Client: Which surface of the target does this binder cover?

Consultant: Mostly a stretch of beta strands on archaeal small ribosomal subunit protein uS17, where an exposed isoleucine and several aromatic rings lie among charged side chains. All structures and binding outcomes here are computed, not measured.

Client: The target sequence is: MVGIDVKEPKTKCDDPNCPFHGTLPVRGQILEGIVTSDKAERTITVERSFYKFIRKYERYEKRKSKITAHKPDCIEVKVGDSVKIAECRPLSKTKHFVVVEVKGES

The starting design, an 85-residue helical minibinder, is: GELRRIARMLRYAVRLAIRRGESARVVRELKLVHIAAREAVEYIERNGLHYLDANVIRLVKRDLREILRIARSRDVRREIRRIIG

Predicted starting complex, target first:
């Protein structure tokens, strides 16, 4: 089940935490970022830069963040890829996102 | 608007950087600026906050000046400079 408008992967997997082939529901905001690490099992680090609107000053400021995300077995990524991640229930203390789409190098 | 046009130019700059074999760092930094600009365009347009376009454009240009310090390809540098103005 995926309640988000993304491309479905072409391969299938048995990952229970896959939003396409398992039972992991996803919701909330889809964020986009760049993979900076893929060394951990089924886990990637995604880096984002974004311009945050600061209401007190009514202006944007630049921010950076790193997000740990679950990588379903059916989605292949590598360092440098652009990915879309969606919020999900906590899979660990620091992992509350799952990869839902890879855009590759384009 | 001008910010949306810059976001489109940033996407082209990313593709050009990849084609010209720029370093992984240059490609990553350009991708990050492109994503940030696109997200800002969507938020501003959705909420009618167009008076903030100039603020975001200044931030984009500042980020691009930093990327120019490490970009090596003539074509990529020229495209970045076109965005900066």
């Amino acid at each position: 089940m995926v309640g988000i408008d993304v491309k479905e992967p072409k391969t299938k997997c048995d990952d229970p935490n896959c939003p396409f082939h398992g039972t992991l529901p996803v919701r909330g905001q889809i964020l986009e970022g760049i993979v900076t690490s893929d060394k951990a099992e089924r886990t990637i680090t995604v880096e984002r830069s974004f311009y945050k609107f600061i209401r007190k000053y009514e202006r944007y400021e630049k921010r950076k963040s790193k997000i740990t995300a679950h990588k379903p077995d059916c989605i292949e990524v590598k360092v440098g890829d652009s990915v879309k991640i969606a919020e999900c229930r906590p899979l660990s203390k620091t992992k509350h996102f799952v990869v839902v789409e890879v855009k590759g190098e384009s | 608007g001008e910010l949306r046009r810059i976001a489109r130019m940033l996407r082209y700059a990313v593709r050009l950087a990849i084609r010209r074999g720029e370093s992984a760092r240059v490609v990553r930094e350009l991708k990050l600026v492109h994503i940030a600009a696109r997200e800002a365009v969507e938020y501003i347009e959705r909420n009618g906050l167009h008076y903030l376009d100039a603020n975001v454009i200044r931030l984009v240009k500042r980020d691009l000046r930093e990327i120019l310090r490490i970009a090596r390809s003539r074509d990529v540098r020229r495209e970045i400079r076109r965005i900066i103005g």

How do they fit together?

Consultant: Binder helix 2 lays R28, K31, L32 and I35 against target I34, with salt bridges nearby. Helix 3 brings L52, V56, L59 and V60 onto the target's aromatic patch of Y51, F53 and Y60. Each step is compared with the parent, the best design so far.

Client: Step 1 makes the mutations I18E and L32M. What happens?

Consultant: It ranks about level with the parent, which stays. Binder position 18 loses its contact with target E105, while methionine keeps leucine's contacts with target I34 and E47 and trades R48 for S49. The salt bridge from binder R28 to target E47 also goes, with no evident net cost.

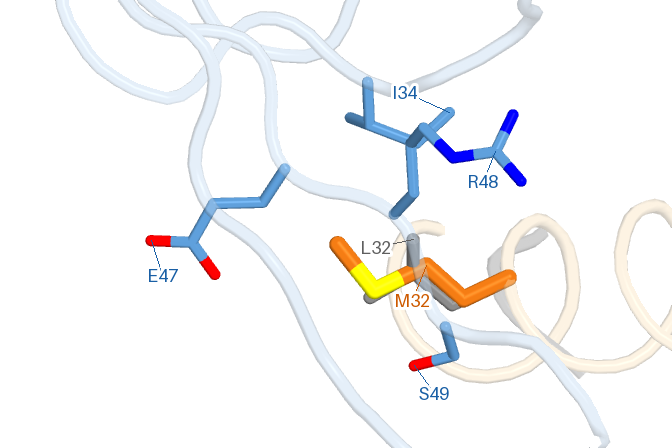
L32M beside target I34, E47, R48 and S49, with the old side chain gray, the new one orange and target residues blue. The close-ups each come from a single predicted structure, whose polar contacts are dashed; only those that persist from model to model count as bonds in the text.

Client: What about V14Q with I35K in step 2?

Consultant: The pair is predicted to destabilize the complex severely. In the parent, binder V14 has no stable target contact, whereas I35 rests on target E32, G33 and I34. The variant cannot be placed reliably, so its contacts are unknown. A charge may suit that greasy spot poorly, but either mutation could be responsible.

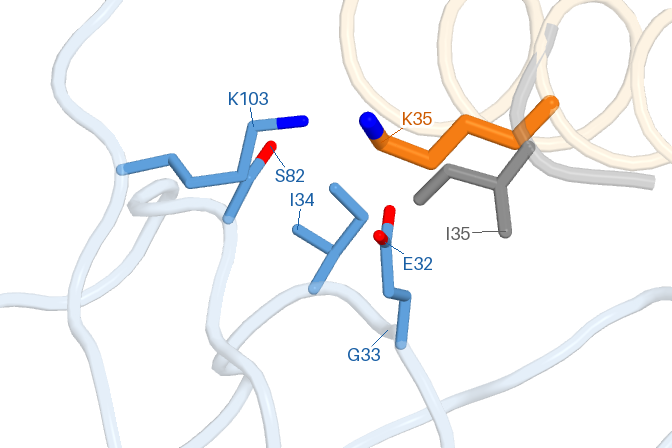
I35K with target E32, G33, I34, S82 and K103.

Client: And step 3, L32M alone?

Consultant: It is predicted to be tolerated, without a gain, and is not kept. Methionine still covers target I34 and E47, though the contact with target R48 and binder R28's salt bridge disappear. A hydrophobic side chain of similar size seems to serve equally well.

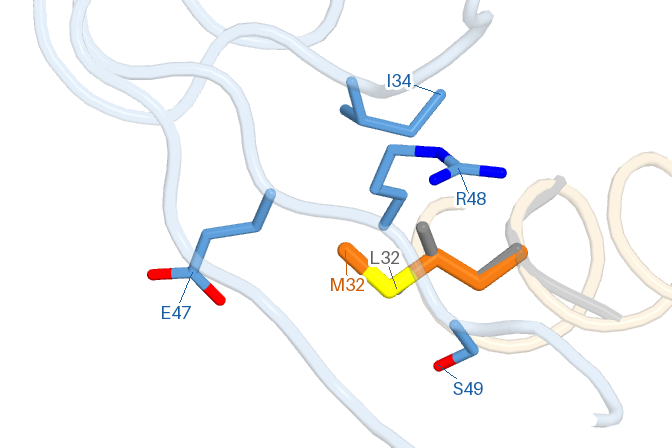
L32M near target I34, E47, R48 and S49.

Client: Step 4 combines L32P and D63A. How does it fare?

Consultant: It ranks far lower, and no dependable binding arrangement emerges. Proline may distort helix 2 where leucine meets target I34. Alanine cannot supply binder D63's hydrogen bond to target Y51 or its salt bridge to target K62. Both are plausible causes, and this step cannot separate them.

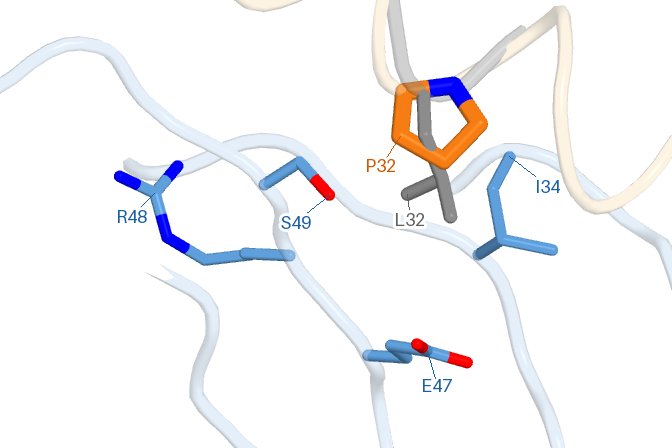
L32P, overlaid on the parent's pose, with target I34, E47, R48 and S49.

Client: What does R28I do in step 5?

Consultant: The rank is essentially unchanged, so the parent stays. Arginine touches target I34 and pairs with E47; isoleucine keeps I34 and reaches G80, while binder K31 gains a salt bridge to target E105. The new contacts may offset the lost charge pair.

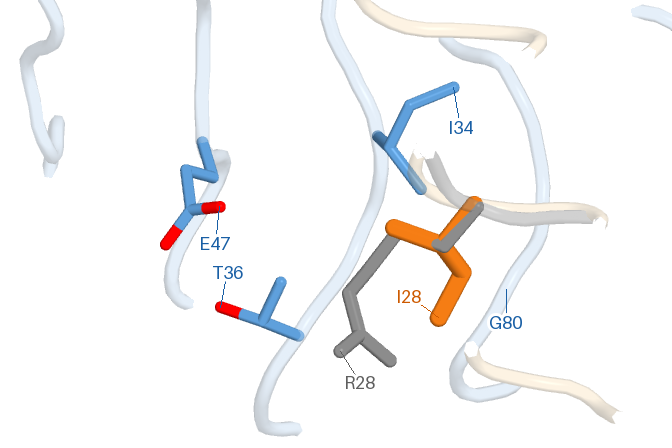
R28I among target I34, T36, E47 and G80.

Client: Step 6 is Y43D. What is the result?

Consultant: It is predicted to improve binding greatly, and this design becomes the parent. Tyrosine leans on target F53, whereas aspartate hydrogen-bonds to target Y60. Binder L49 now also meets that Y60, and binder L52 reaches target E58 and R59. Possibly the short polar side chain both secures the target tyrosine and lets helix 3 settle closer.

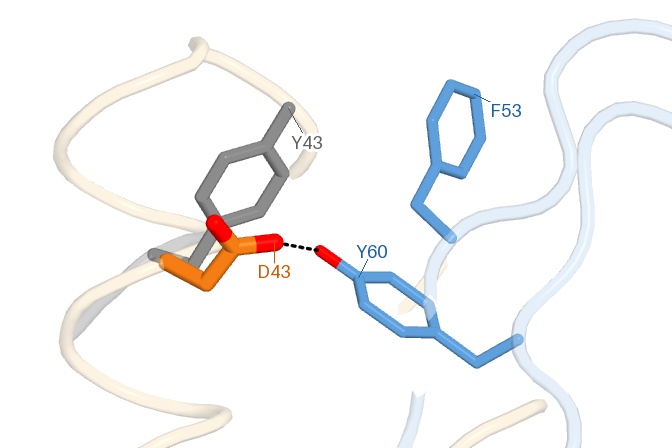
Y43D beside target F53 and Y60.

Client: With D43 in place, what do A37M and E39G do in step 7?

Consultant: They are about even by the score and are not carried forward. Binder position 37 only grazes target Y51 with either side chain. Glycine removes binder E39's salt bridge to target R48, but also its proximity to the like-charged target E32, so those effects may cancel. Elsewhere, the binder's own Y51 gains a hydrogen bond to target E58, and L49 leaves target Y60.

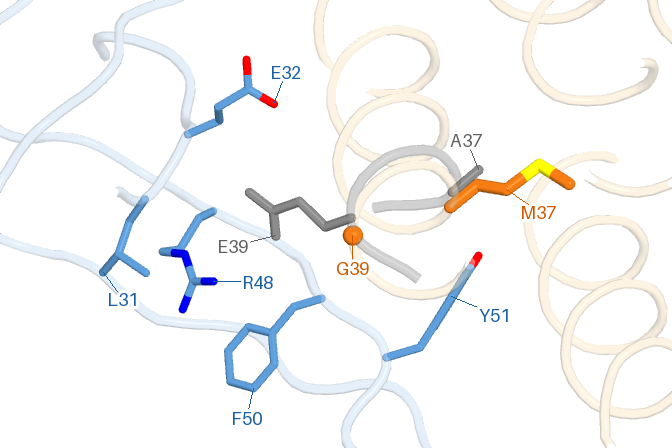
E39G and A37M with target L31, E32, R48, F50 and Y51.

Client: How about step 8, I35M and L59V?

Consultant: Together they are predicted to be very damaging. Methionine retains target E32 and G33 and adds I34. Leucine at binder 59 spans target Y51, Y60 and E61, but valine reaches only Y51, and binder L49 comes away from the aromatic patch. That points toward the shorter, less helix-friendly valine, although it is not tested alone.

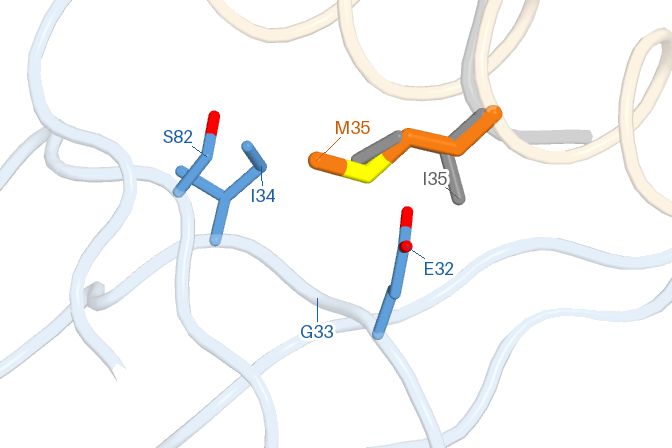
I35M against target E32, G33, I34 and S82.

Client: Step 9 puts R28I and L32M together. What follows?

Consultant: The design ranks alongside the parent and does not replace it. Isoleucine again exchanges the salt bridge with target E47 for contact with G80. Methionine preserves leucine's contacts with target I34, E47 and R48, so the hydrophobic cover appears largely intact.

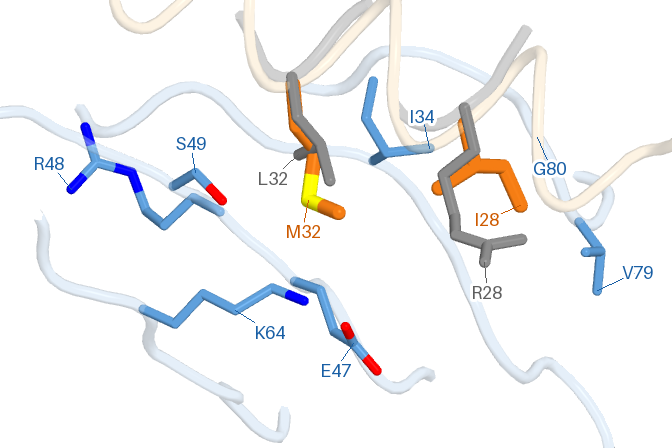
L32M and R28I with target I34, E47, R48, S49, K64, V79 and G80.

Client: And I35R in step 10?

Consultant: It is predicted to impair binding. Arginine gives up isoleucine's contact with target G33 and forms a salt bridge to target E32, but binder R38 loses its own bridge to that glutamate. The new arginine also takes over R38's proximity to positive target K103. It seems merely to relocate a charge pair while sacrificing hydrophobic packing.

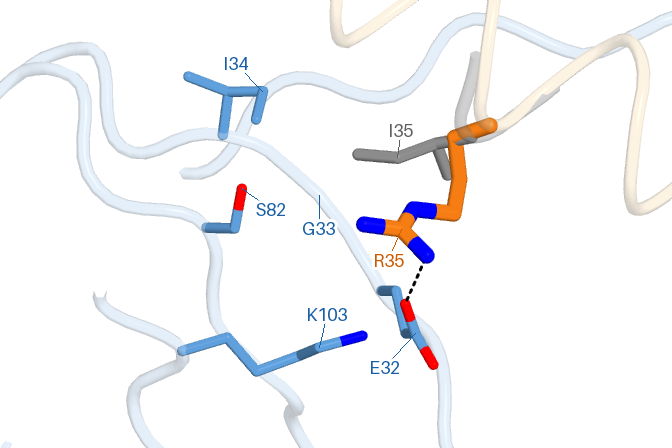
I35R near target E32, G33, I34, S82 and K103.

Client: Step 11 introduces K31N and L59R. Where does it rank?

Consultant: Far lower than the parent. Asparagine still touches target I34 but lacks lysine's hydrogen bond to the target G80 backbone. Arginine trades leucine's packing against target Y60 for a hydrogen bond to its backbone, and sits near the target's own R59. Lost reach at one site and charge repulsion at the other could both contribute.

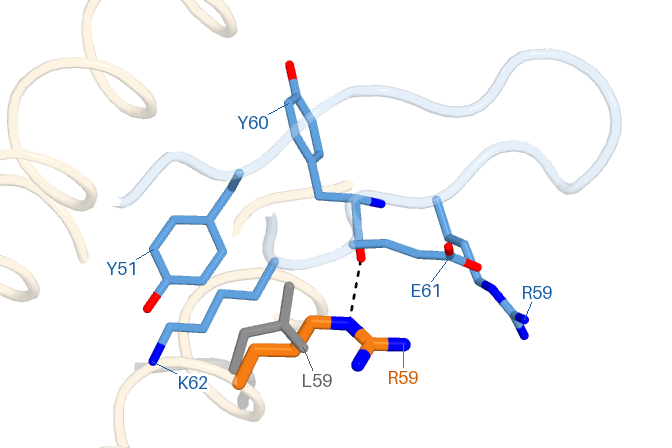
L59R with target Y51, R59, Y60, E61 and K62.

Client: What comes of V14N and V56F in step 12?

Consultant: The variant is markedly inferior by the score. Binder position 14 has no lasting target contact before or after. Binder V56 fits against target Y51 and Y60, but phenylalanine keeps only Y51, and binder D43 loses its hydrogen bond. The ring may be too bulky, though a polar residue at 14 could also disturb the binder's fold.

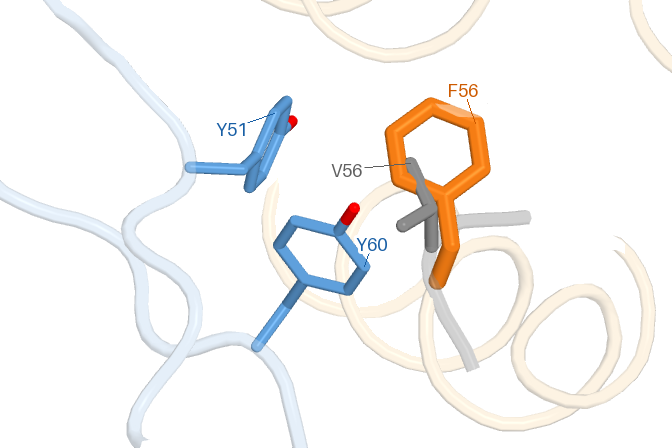
V56F beside target Y51 and Y60.

Client: Step 13 is R74E. What does reversing that charge do?

Consultant: It is predicted to be tolerated, with no advantage, so the parent stands. Neither side chain at this helix 4 position engages the target, which probably explains the indifference.

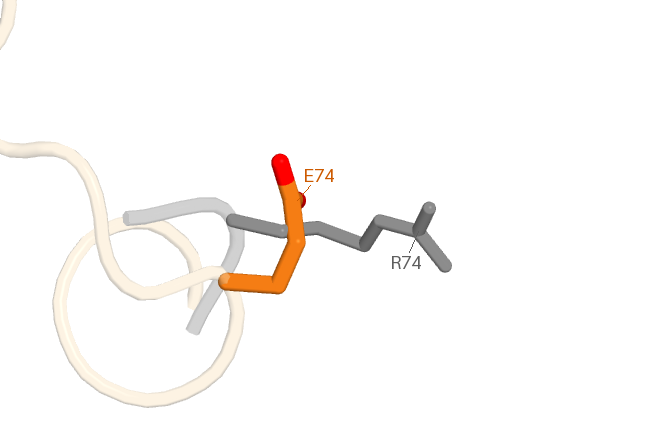
R74E, with no target residue near enough to be drawn.

Client: And I18E with A54G in step 14?

Consultant: The rank hardly moves, and neither is kept. Binder I18 only brushes target E105 and S106, and glutamate makes no persistent contact. Binder position 54 stays off the target either way. A salt bridge appears between binder E29 and target K64, without evident benefit.

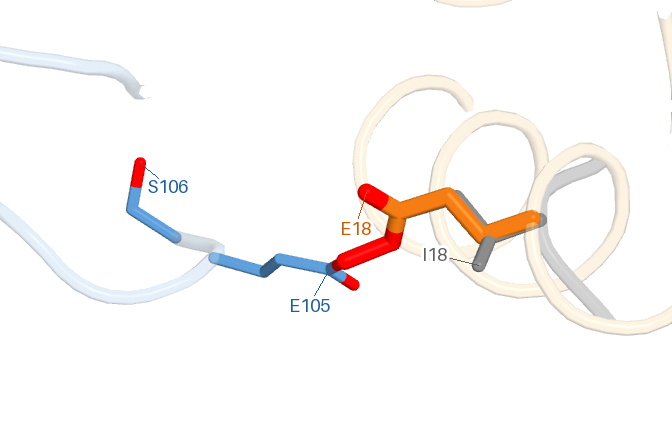
I18E near target E105 and S106.

Client: How does I44L do in step 15?

Consultant: It is predicted to leave binding about the same, and the parent stays. Both isomers lie against target Y60, although binder L52 slips off target R59. Either branching pattern appears to suit the ring.

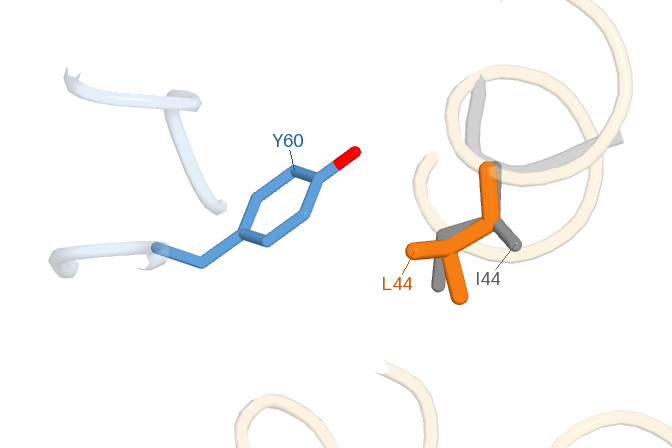
I44L against target Y60.

Client: Step 16 pairs A24I with R28I. What happens?

Consultant: The pair is predicted to stabilize the complex, and both mutations enter the parent. Alanine at binder 24 makes no steady contact, but isoleucine reaches target V79. Binder I28 drops arginine's salt bridge to target E47 and covers I34, T36 and G80, extending the hydrophobic surface. Since R28I is neutral in steps 5 and 9, A24I probably supplies the gain, though it may need I28 beside it.

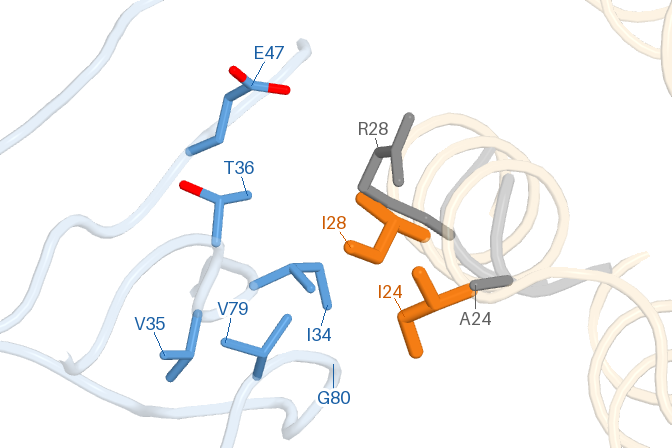
R28I and A24I with target I34, V35, T36, E47, V79 and G80.

Client: On that parent, what does K31I do in step 17?

Consultant: It is predicted to impair binding sharply. Isoleucine keeps contact with target I34 but cannot make lysine's hydrogen bond to the G80 backbone. Binder I28 also loses target T36 and G80, and binder I35 loses target I34. Lysine apparently does two jobs, packing with its long stem and bonding with its tip. Asparagine in step 11 misses the same bond.

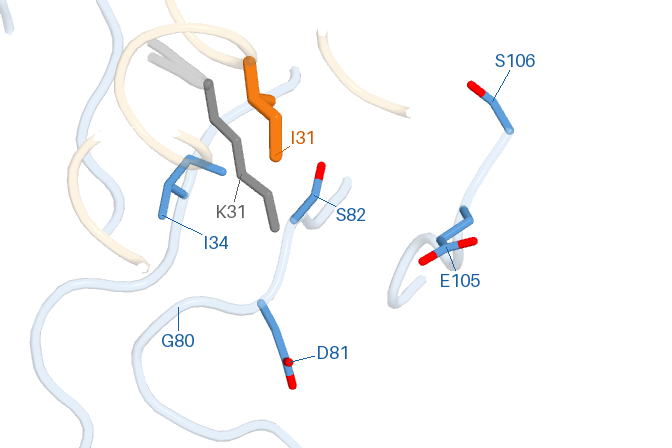
K31I with target I34, G80, D81, S82, E105 and S106.

Client: Step 18 makes R38Y and D43S. How does it compare?

Consultant: It ranks lower. Tyrosine only skims target E32, where arginine forms a salt bridge. Serine keeps the hydrogen bond to target Y60 but lacks aspartate's packing against it. Either loss could account for the decline.

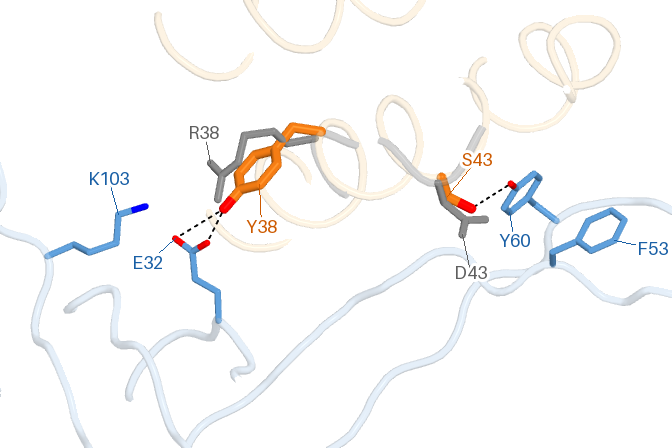
D43S and R38Y with target E32, F53, Y60 and K103.

Client: Which design is best overall?

Consultant: The one from step 16, carrying A24I, R28I and Y43D. It is far superior to the start by the score, and its interface is predicted with confidence.

Its sequence is: GELRRIARMLRYAVRLAIRRGESIRVVIELKLVHIAAREAVEDIERNGLHYLDANVIRLVKRDLREILRIARSRDVRREIRRIIG

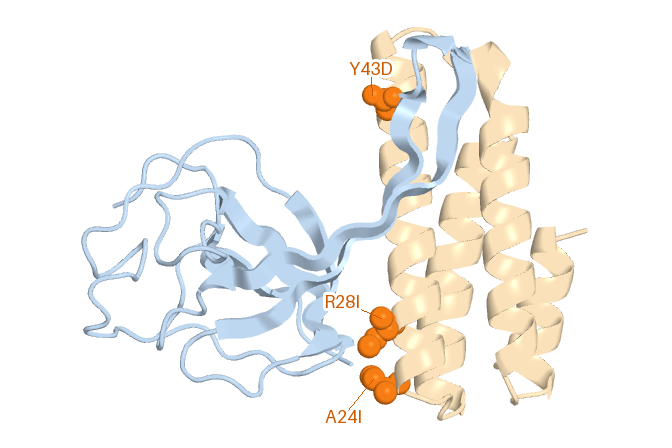
The whole final complex, with the target pale blue, the binder pale orange and side chains that differ from the start as orange spheres.

Client: So what does this target want from a binder?

Consultant: The predictions favor hydrophobic cover of two patches, held by well-placed polar contacts. Around target I34 and V79, that means isoleucines at binder 24, 28 and 35, leucine or methionine at 32, and lysine at 31 to reach the target G80 backbone. Around target Y51, F53 and Y60, they favor aspartate over tyrosine at binder 43, isoleucine or leucine at 44, valine at 56 and leucine at 59, supported by binder L49 and L52. The best design also retains salt bridges from binder R38 to target E32 and from binder D63 to target K62.

They disfavor a positive charge at binder 35 and losing lysine's reach at 31. With less certainty, because these mutations come in pairs, they also argue against proline at 32, a large ring at 56, valine or arginine at 59, polar residues at 14, and removing the charges at 38 and 63.